# Shaping a minibinder against a Campylobacter flavodoxin family protein

The starting design is a helical minibinder of 83 residues that sits against a loop-rich patch of a flavodoxin family protein from an unclassified Campylobacter. All structures here are computer models, and every effect on binding is predicted from them rather than measured.

Target sequence: MKNLIIFSHTHFENSRVNKALLKAAQDKAEVRNLEALYEKGKKEFDIKLEQDFLVKAEHIIFQFPLFWLNCPPLLKSYMDTIFLPDLLESRALVGKNFSLAISTGSPKQNYQKDGANGYTIEEITYNFRAMCLYIGFNFKSIFHSDGSLAMSDERLNDFCKAYQNFLD

Starting design: SKKPFDEKELMNAVLDLMKLLQKAAQSGENPNAKHFMYLLFAAMGGDGDLKAILEKVIKDAKKHGNKEILAAAEKALEIYKRQ

In silico complex, binder last:
């Protein structure tokens, strides 16, 4: 397994961008849709199974919409529950590639010092770089699908093609 | 004459609709208002099918006779369709 997407979305049934991105990824990645698999948090994580997926993967992608400048709560719970001392001490995850695939309602130009949001996507997501240091992941890149509030079908199709290339 | 698309105009129209839905949810006037408000909030924040959500809001507002919500949702959808 080359690519593993750990996917989290509080409102996936009403998703447009992330539904399209996951469909574009289906032949290029294994997808763990956390809310679907674990009943939006009502079912406990299968820790051994999730750790096995991570160990087999070469590239781990956290994919989520950036609600309130953060990841969804279930993805946070996944990190707290799955990345246990035994797994980390085994060094089984060391050297694997890690990326973010983040969707935002705001366009890219708002995520800069002189933009409406004042900070870059890189700055807003620094905690994931710190996570990579602790785990031993090689932080690779951020796939940013921006402007989702008013995204045309053409722009969405372009992001889907770019996502397939990103997963190559 | 058709106005050009303006994303900020769309955002403001969606915010106006969300305020009306919030009031309707607090009053108990419409049982679906809270759900629609949070779906619009998700569309503003990171991902949501705004066109489909607005179409559902319009249908629900007609069913419940919510004239202000209907007008606001129709305005937002009209702006959305300019792109």
């Amino acid at each position: 397994m080359k690519n593993l997407i750990i996917f989290s979305h509080t409102h996936f049934e009403n998703s447009r961008v992330n539904k399209a991105l996951l469909k574009a990824a289906q032949d290029k990645a294994e997808v763990r849709n956390l809310e679907a698999l674990y009943e939006k948090g009502k079912k406990e994580f299968d820790i051994k199974l999730e750790q096995d997926f991570l160990v087999k993967a070469e590239h781990i992608i956290f994919q989520f919409p950036l609600f309130w400048l953060n990841c969804p709560p279930l993805l946070k719970s996944y990190m707290d529950t799955i990345f246990l001392p035994d797994l980390l001490e085994s060094r089984a995850l060391v050297g694997k590639n890690f990326s973010l695939a983040i969707s935002t309602g705001s366009p890219k130009q708002n995520y800069q010092k002189d933009g409406a949001n004042g900070y870059t996507i890189e700055e807003i997501t620094y905690n994931f770089r710190a996570m990579c240091l602790y785990i031993g992941f090689n932080f690779k890149s951020i796939f940013h699908s921006d402007g989702s509030l008013a995204m045309s079908d053409e722009r969405l199709n372009d992001f889907c093609k770019a996502y397939q290339n990103f997963l190559d | 004459s058709k106005k050009p698309f303006d994303e900020k105009e769309l955002m403001n129209a969606v915010l106006d609709l969300m305020k009306l839905l919030q009031k309707a949810a607090q009053s108990g006037e419409n049982p679906n208002a809270k759900h629609f408000m949070y779906l619009l909030f998700a569309a503003m924040g990171g991902d949501g099918d705004l066109k489909a959500i607005l179409e559902k809001v319009i249908k629900d507002a007609k069913k419940h006779g919510n004239k202000e919500i209907l007008a606001a949702a129709e305005k937002a959808l009209e702006i959305y369709k300019r792109q």

The binder's second helix and the following loop lie among the target's loops. Binder Leu39 and Ala42 rest against target His11, while binder Gly45, Gly46, Asp47 and Asp49 form hydrogen bonds across the interface. Binder Phe5, Met44, Leu50 and Gln83 gather around target Leu149 and Ala150.

## 1. G48I

Binder Gly48, in the loop after helix 2, only grazes target Asn14 and Arg16. Should G48I bind worse than the starting design?

No, it should bind about as well, and the start remains the running best. Ile48 meets target His11, Asn14 and Phe67, and binder Ile53 reaches Asn14. However, binder Ala42 loses target His11, and binder Gly46 loses its hydrogen bond to target Ser103, so gains and losses may cancel.

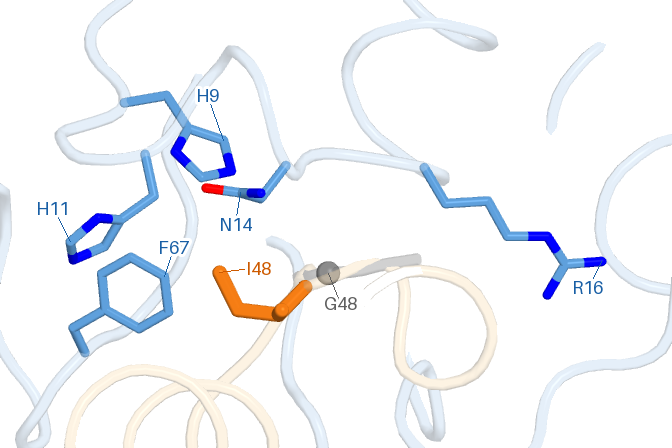
G48I near target His11, Asn14 and Phe67, with the old side chain gray, the new one orange and target residues blue. Here and below, any dashes link polar atoms that lie close in one sampled model; only those that persist from model to model count as bonds in the text.

## 2. A42N

Binder Ala42, in helix 2, nestles against target His11 and Phe67. Is predicted binding lower or higher after A42N?

Lower. Asn42 keeps the contact with Phe67 but loses His11, although binder Leu10 gains target Ala150. A small nonpolar methyl group probably suits these two rings better than a polar amide.

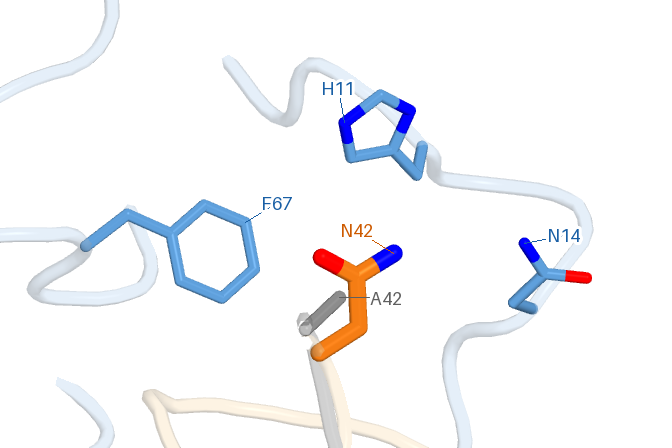
A42N beside target His11, Asn14 and Phe67.

## 3. Y80W

Binder Tyr80, in helix 4, lightly brushes target Arg16, Leu149, Ala150 and Met151. Is the Y80W variant expected to bind worse than the running best?

Yes, worse. Trp80 retains only a faint contact with Leu149. The larger indole ring may be awkward to accommodate, though such marginal contacts do not settle the cause.

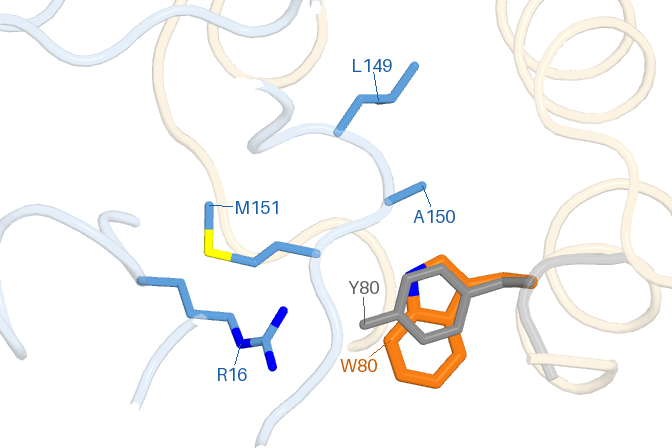
Y80W with target Arg16, Leu149, Ala150 and Met151.

## 4. M44V

Binder Met44, late in helix 2, leans on target Leu149. Does M44V leave modelled binding increased, decreased or unchanged?

Essentially unchanged, so methionine stays. The shorter Val44 only skims target Gly105 and Leu149, while binder Met11 now lies against Leu149, perhaps making up the lost nonpolar contact.

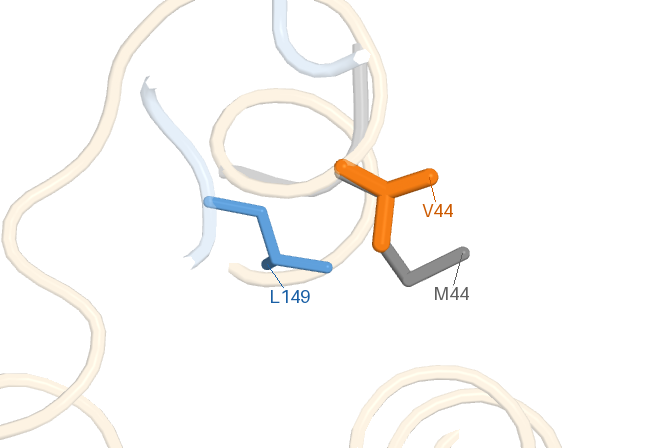
M44V next to target Leu149.

## 5. M44I

M44I replaces the same flexible binder methionine, resting on target Leu149, with a branched isoleucine. What happens to predicted affinity?

It holds steady, and the running best stands. Ile44 has only slight contact with target Gly105, Ser106 and Leu149. No compensating contact appears this time, which suggests that close packing from position 44 is dispensable.

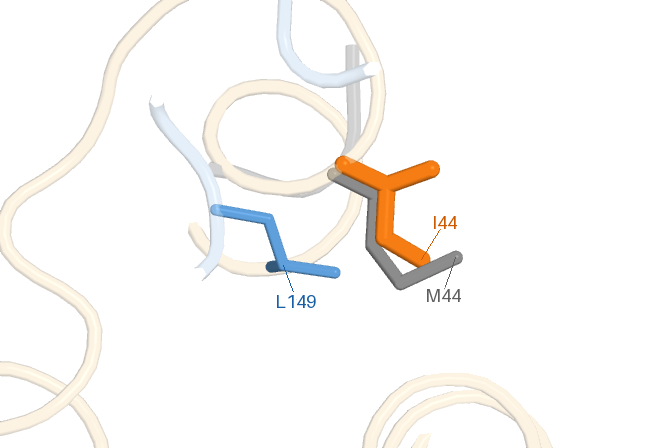
M44I next to target Leu149.

## 6. D47N

Binder Asp47, in the loop after helix 2, hydrogen-bonds to target His9, Ser15 and Asn18 and to the backbone of Arg16, Val17 and Asn18. Is D47N predicted to give a better, worse or equivalent binder?

A far worse one, for which no reliable bound arrangement emerges. Asparagine has nearly the same shape but lacks the charge and trades an acceptor oxygen for a donor group. The exposed backbone NH groups at the start of this target helix probably call for a negatively charged acceptor.

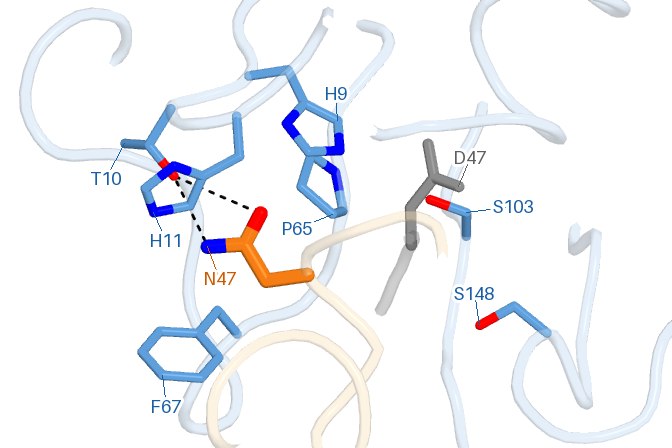
D47N with target residues including His9, Thr10, His11 and Ser103.

## 7. Y80F

Y80F removes the hydroxyl from binder Tyr80, which lies just within reach of target Arg16 and Leu149 through Met151. Should this variant bind worse than the running best?

No, it should bind about the same, and tyrosine stays. Like tryptophan, Phe80 merely brushes target Leu149. The tryptophan's predicted penalty therefore seems more likely to come from bulk than from lost contacts.

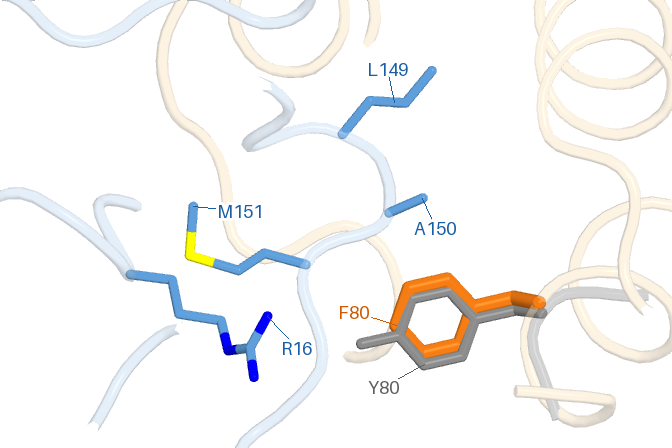
Y80F with target Arg16, Leu149, Ala150 and Met151.

## 8. M11E and F41Q

Binder Met11, in helix 1, grazes target Leu149, while binder Phe41, in helix 2, has no consistent target contact. Is computed binding lower or higher after M11E and F41Q together?

Higher, and both replacements enter the running best. Glu11 still only grazes Leu149, and Gln41 just reaches target Trp68. Polar side chains may suit these edge positions, but the contacts explain little, and neither replacement can be credited alone.

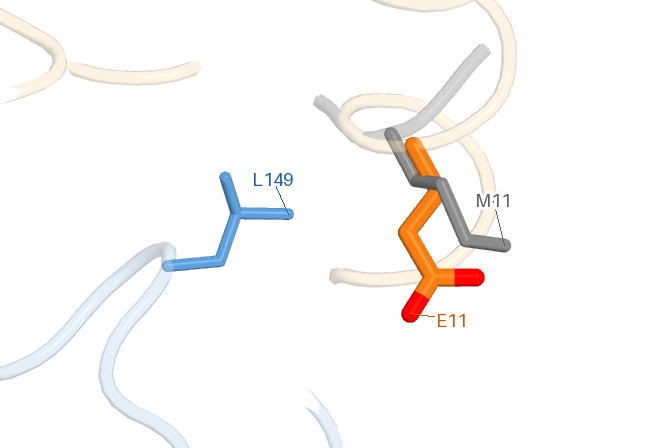
M11E near target Leu149.

## 9. G48P

G48P puts a rigid proline at binder Gly48, the loop residue that skims target Asn14 and Arg16. Is the variant predicted to bind worse than the running best?

Yes, far worse. Pro48 meets target His11 and Asn14, and binder Ile53 and Lys56 also reach Asn14. Yet binder Gly46 loses its hydrogen bonds to target Ser103 and Ser148, and binder Asp47 no longer packs against target Asn18. Since isoleucine is tolerated here, proline's restricted backbone probably distorts the loop.

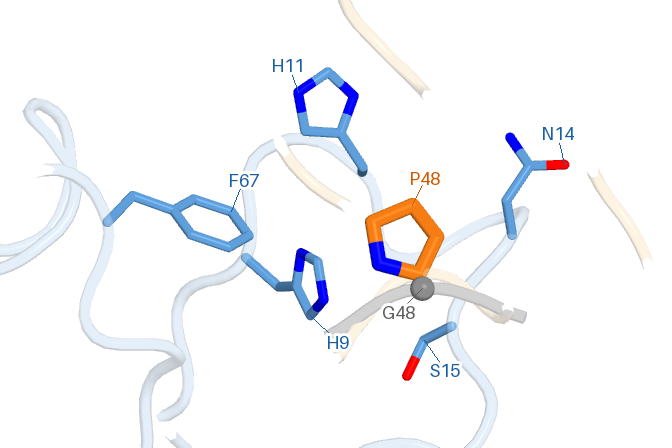
G48P among target His9, His11, Asn14, Ser15 and Phe67.

## 10. M37E

Binder Met37, in helix 2, makes no lasting contact with the target. Is predicted binding increased, decreased or unchanged by M37E?

Decreased. Glu37 also stays clear of the target, but binder Tyr38 now packs against and hydrogen-bonds to target His11, while binder Leu39 loses it. The effect may be indirect, through a shift in how the helix sits.

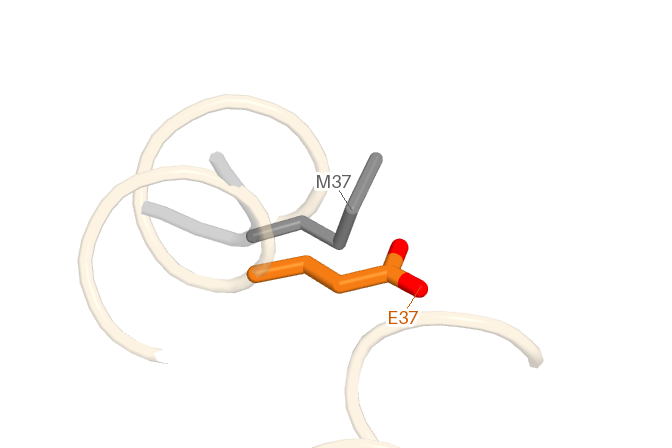
M37E, with no target residue close enough to draw.

## 11. A43Q

Binder Ala43, in helix 2, lightly touches target Gly105, Ser148 and Leu149. How does predicted affinity respond to A43Q?

It falls sharply, and the variant cannot be placed on the target with confidence. Alanine's light contacts may conceal a tight space with no room for glutamine.

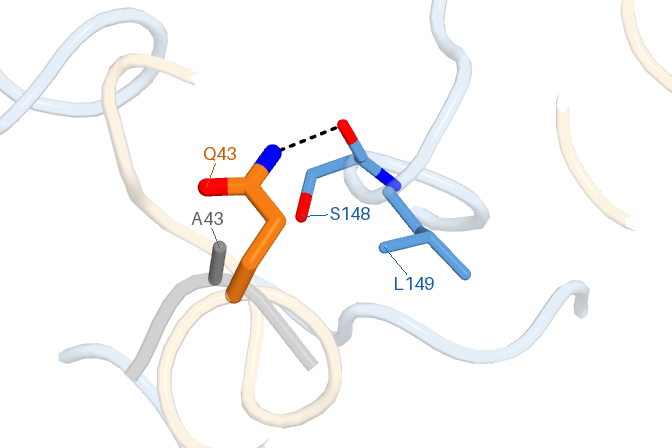
A43Q beside target Ser148 and Leu149.

## 12. A43G and G46R

Binder Ala43 sits close to target Gly105, Ser148 and Leu149, and the backbone of binder loop residue Gly46 hydrogen-bonds to target Ser103 and Ser148. Do A43G and G46R together make a better, worse or equivalent binder in the model?

A much worse one, with no dependable bound structure. Arginine may crowd the closely fitted loop, and glycine may loosen helix 2, but their effects cannot be separated.

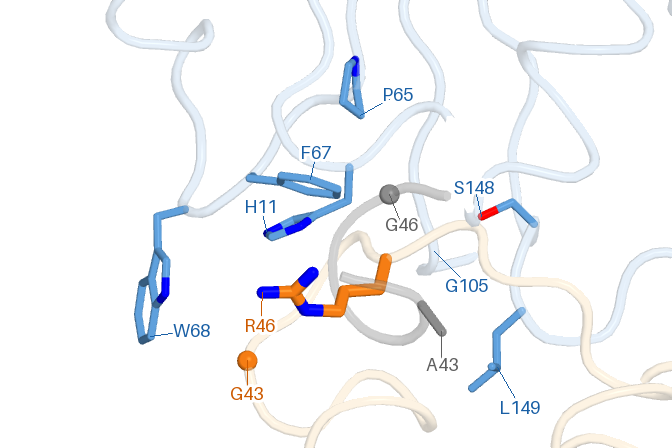
G46R and A43G with target residues including Phe67, Gly105, Ser148 and Leu149.

## 13. G46H and D47Y

In the binder's loop, Gly46 bonds to target Ser103 and Ser148, and Asp47 to target His9 and Ser15 through Asn18. Should G46H with D47Y bind worse than the running best?

Yes, it is predicted to bind far worse, and its position on the target is uncertain. Two bulky rings probably fit poorly here. Losing the carboxylate could be enough, as D47N suggests, so the histidine's share is unknown.

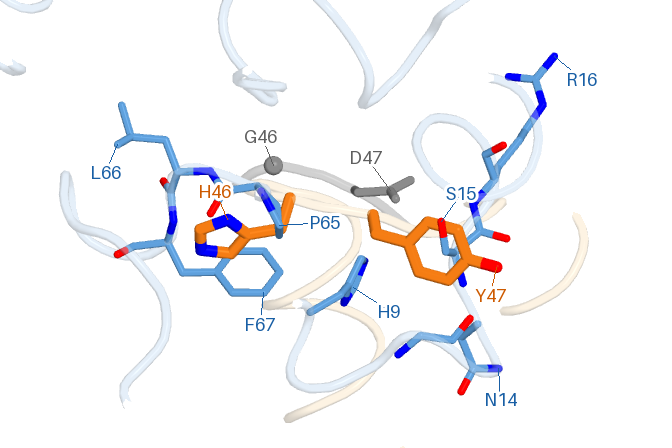
D47Y and G46H, laid onto the earlier design's pose, near target His9, Asn14, Ser15, Arg16 and Phe67.

## 14. Q83R

Gln83, the binder's C-terminal residue, rests on target Ala150 and hydrogen-bonds to its backbone. Is predicted binding lower or higher after Q83R?

Higher, and Q83R joins the running best. Arg83 still lies against Ala150, but it loses the hydrogen bond and brings its positive charge near target Arg16. Both changes would ordinarily be unfavorable, so the contacts do not explain the gain.

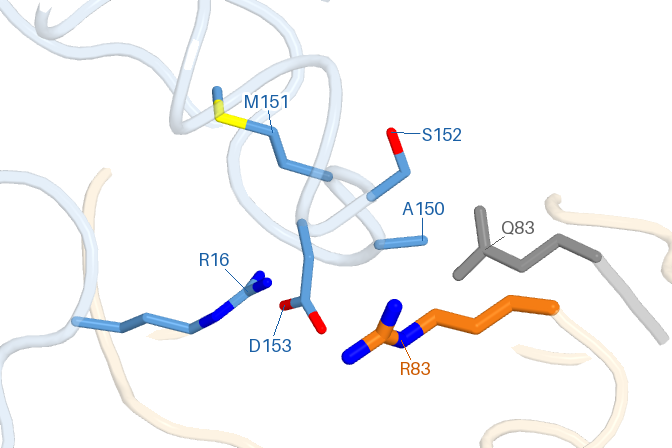
Q83R with target Arg16, Ala150, Met151, Ser152 and Asp153.

## 15. A43F

In the running best, binder Ala43 in helix 2 just reaches target Ser148 and Leu149. Is the A43F variant expected to be worse at binding?

Yes, far worse, and no convincing complex emerges. With polar glutamine and nonpolar phenylalanine both faring badly, size is the likelier problem than polarity.

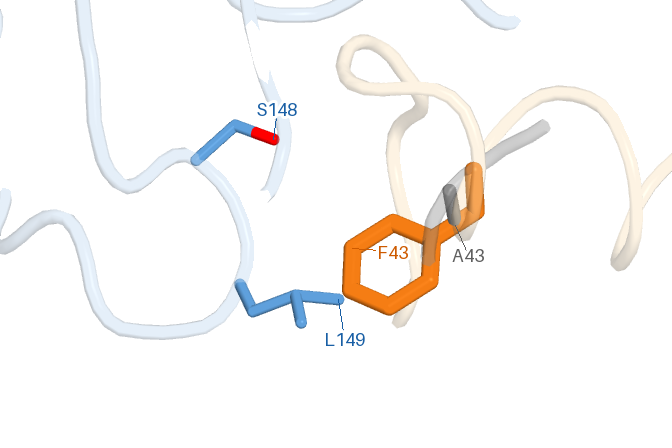
A43F beside target Ser148 and Leu149.

## 16. E7L

Binder Glu7, in helix 1, makes glancing contact with target Leu149 and Ala150. Does E7L leave computed binding increased, decreased or unchanged?

Increased, and the replacement is carried forward. Leu7 settles against target Pro107. Proline's nonpolar ring is a natural partner for leucine, so the gain plausibly comes from extending the hydrophobic interface.

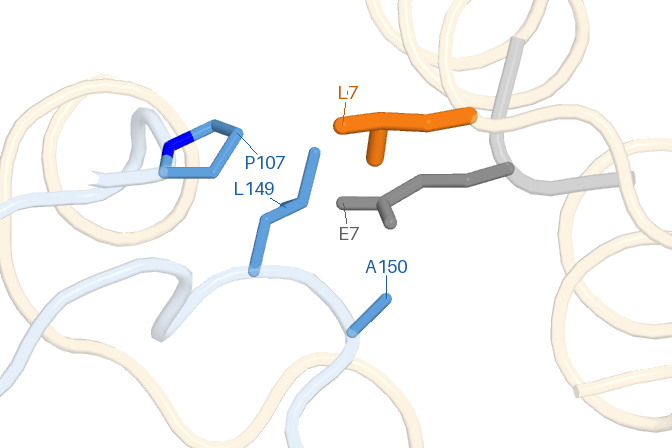
E7L with target Pro107, Leu149 and Ala150.

## 17. Q41N

Binder Gln41, in helix 2, brushes target Trp68, and Q41N shortens it by one methylene group. How does predicted affinity change?

It falls, so glutamine stays. Asn41 also brushes Trp68, leaving no clear explanation in the contacts. Asparagine's shorter reach or weaker tendency to form helices may be responsible.

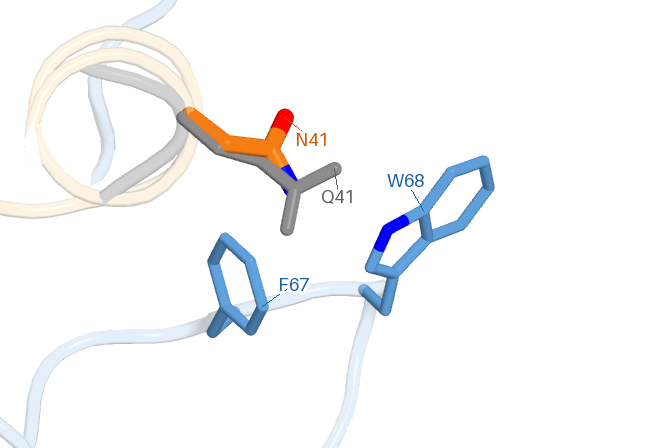
Q41N near target Phe67 and Trp68.

## The overall best design

The best design carries E7L, M11E, F41Q and Q83R. It is predicted to bind far better than the start, with a confidently modelled interface.

Final design: SKKPFDLKELENAVLDLMKLLQKAAQSGENPNAKHFMYLLQAAMGGDGDLKAILEKVIKDAKKHGNKEILAAAEKALEIYKRR

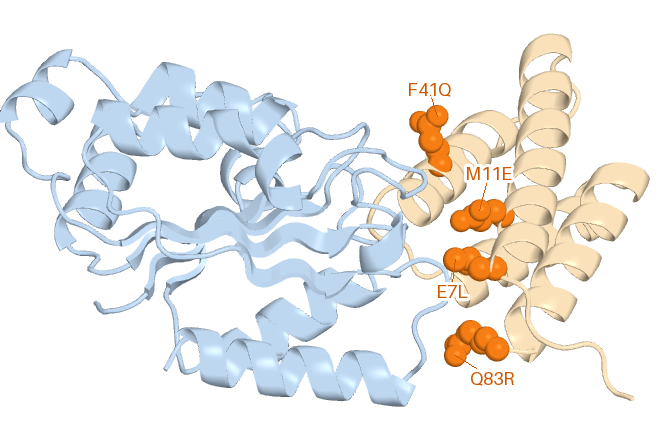
The whole final complex, with the target pale blue, the binder pale orange and the side chains that differ from the start as orange spheres.

## What does this target want from a binder?

The predictions favor keeping the end of helix 2 and its loop intact. Binder Asp47 offers a carboxylate to target His9 and Ser15 through Asn18, and even asparagine is a poor substitute. Binder Gly45, Gly46 and Asp49 add backbone hydrogen bonds, with the glycines probably allowing a close approach. Small alanines are favored at binder positions 42 and 43.

Around this center, the predictions favor nonpolar contact: binder Leu7 on target Pro107, binder Leu39 on target His11, and binder Phe5, Leu10 and Leu50 around target Leu149 and Ala150. They also favor binder Arg83 and the pairing of Glu11 with Gln41, for less evident reasons. Valine or isoleucine at 44, isoleucine at 48 and phenylalanine at 80 are tolerated.

The predictions weigh most heavily against removing the binder's charge at 47, adding bulk at 43 or placing proline at 48. Large residues at 46 also look risky, though they appear only alongside other replacements. Asparagine at 41 or 42, glutamate at 37 and tryptophan at 80 carry smaller but clear predicted costs.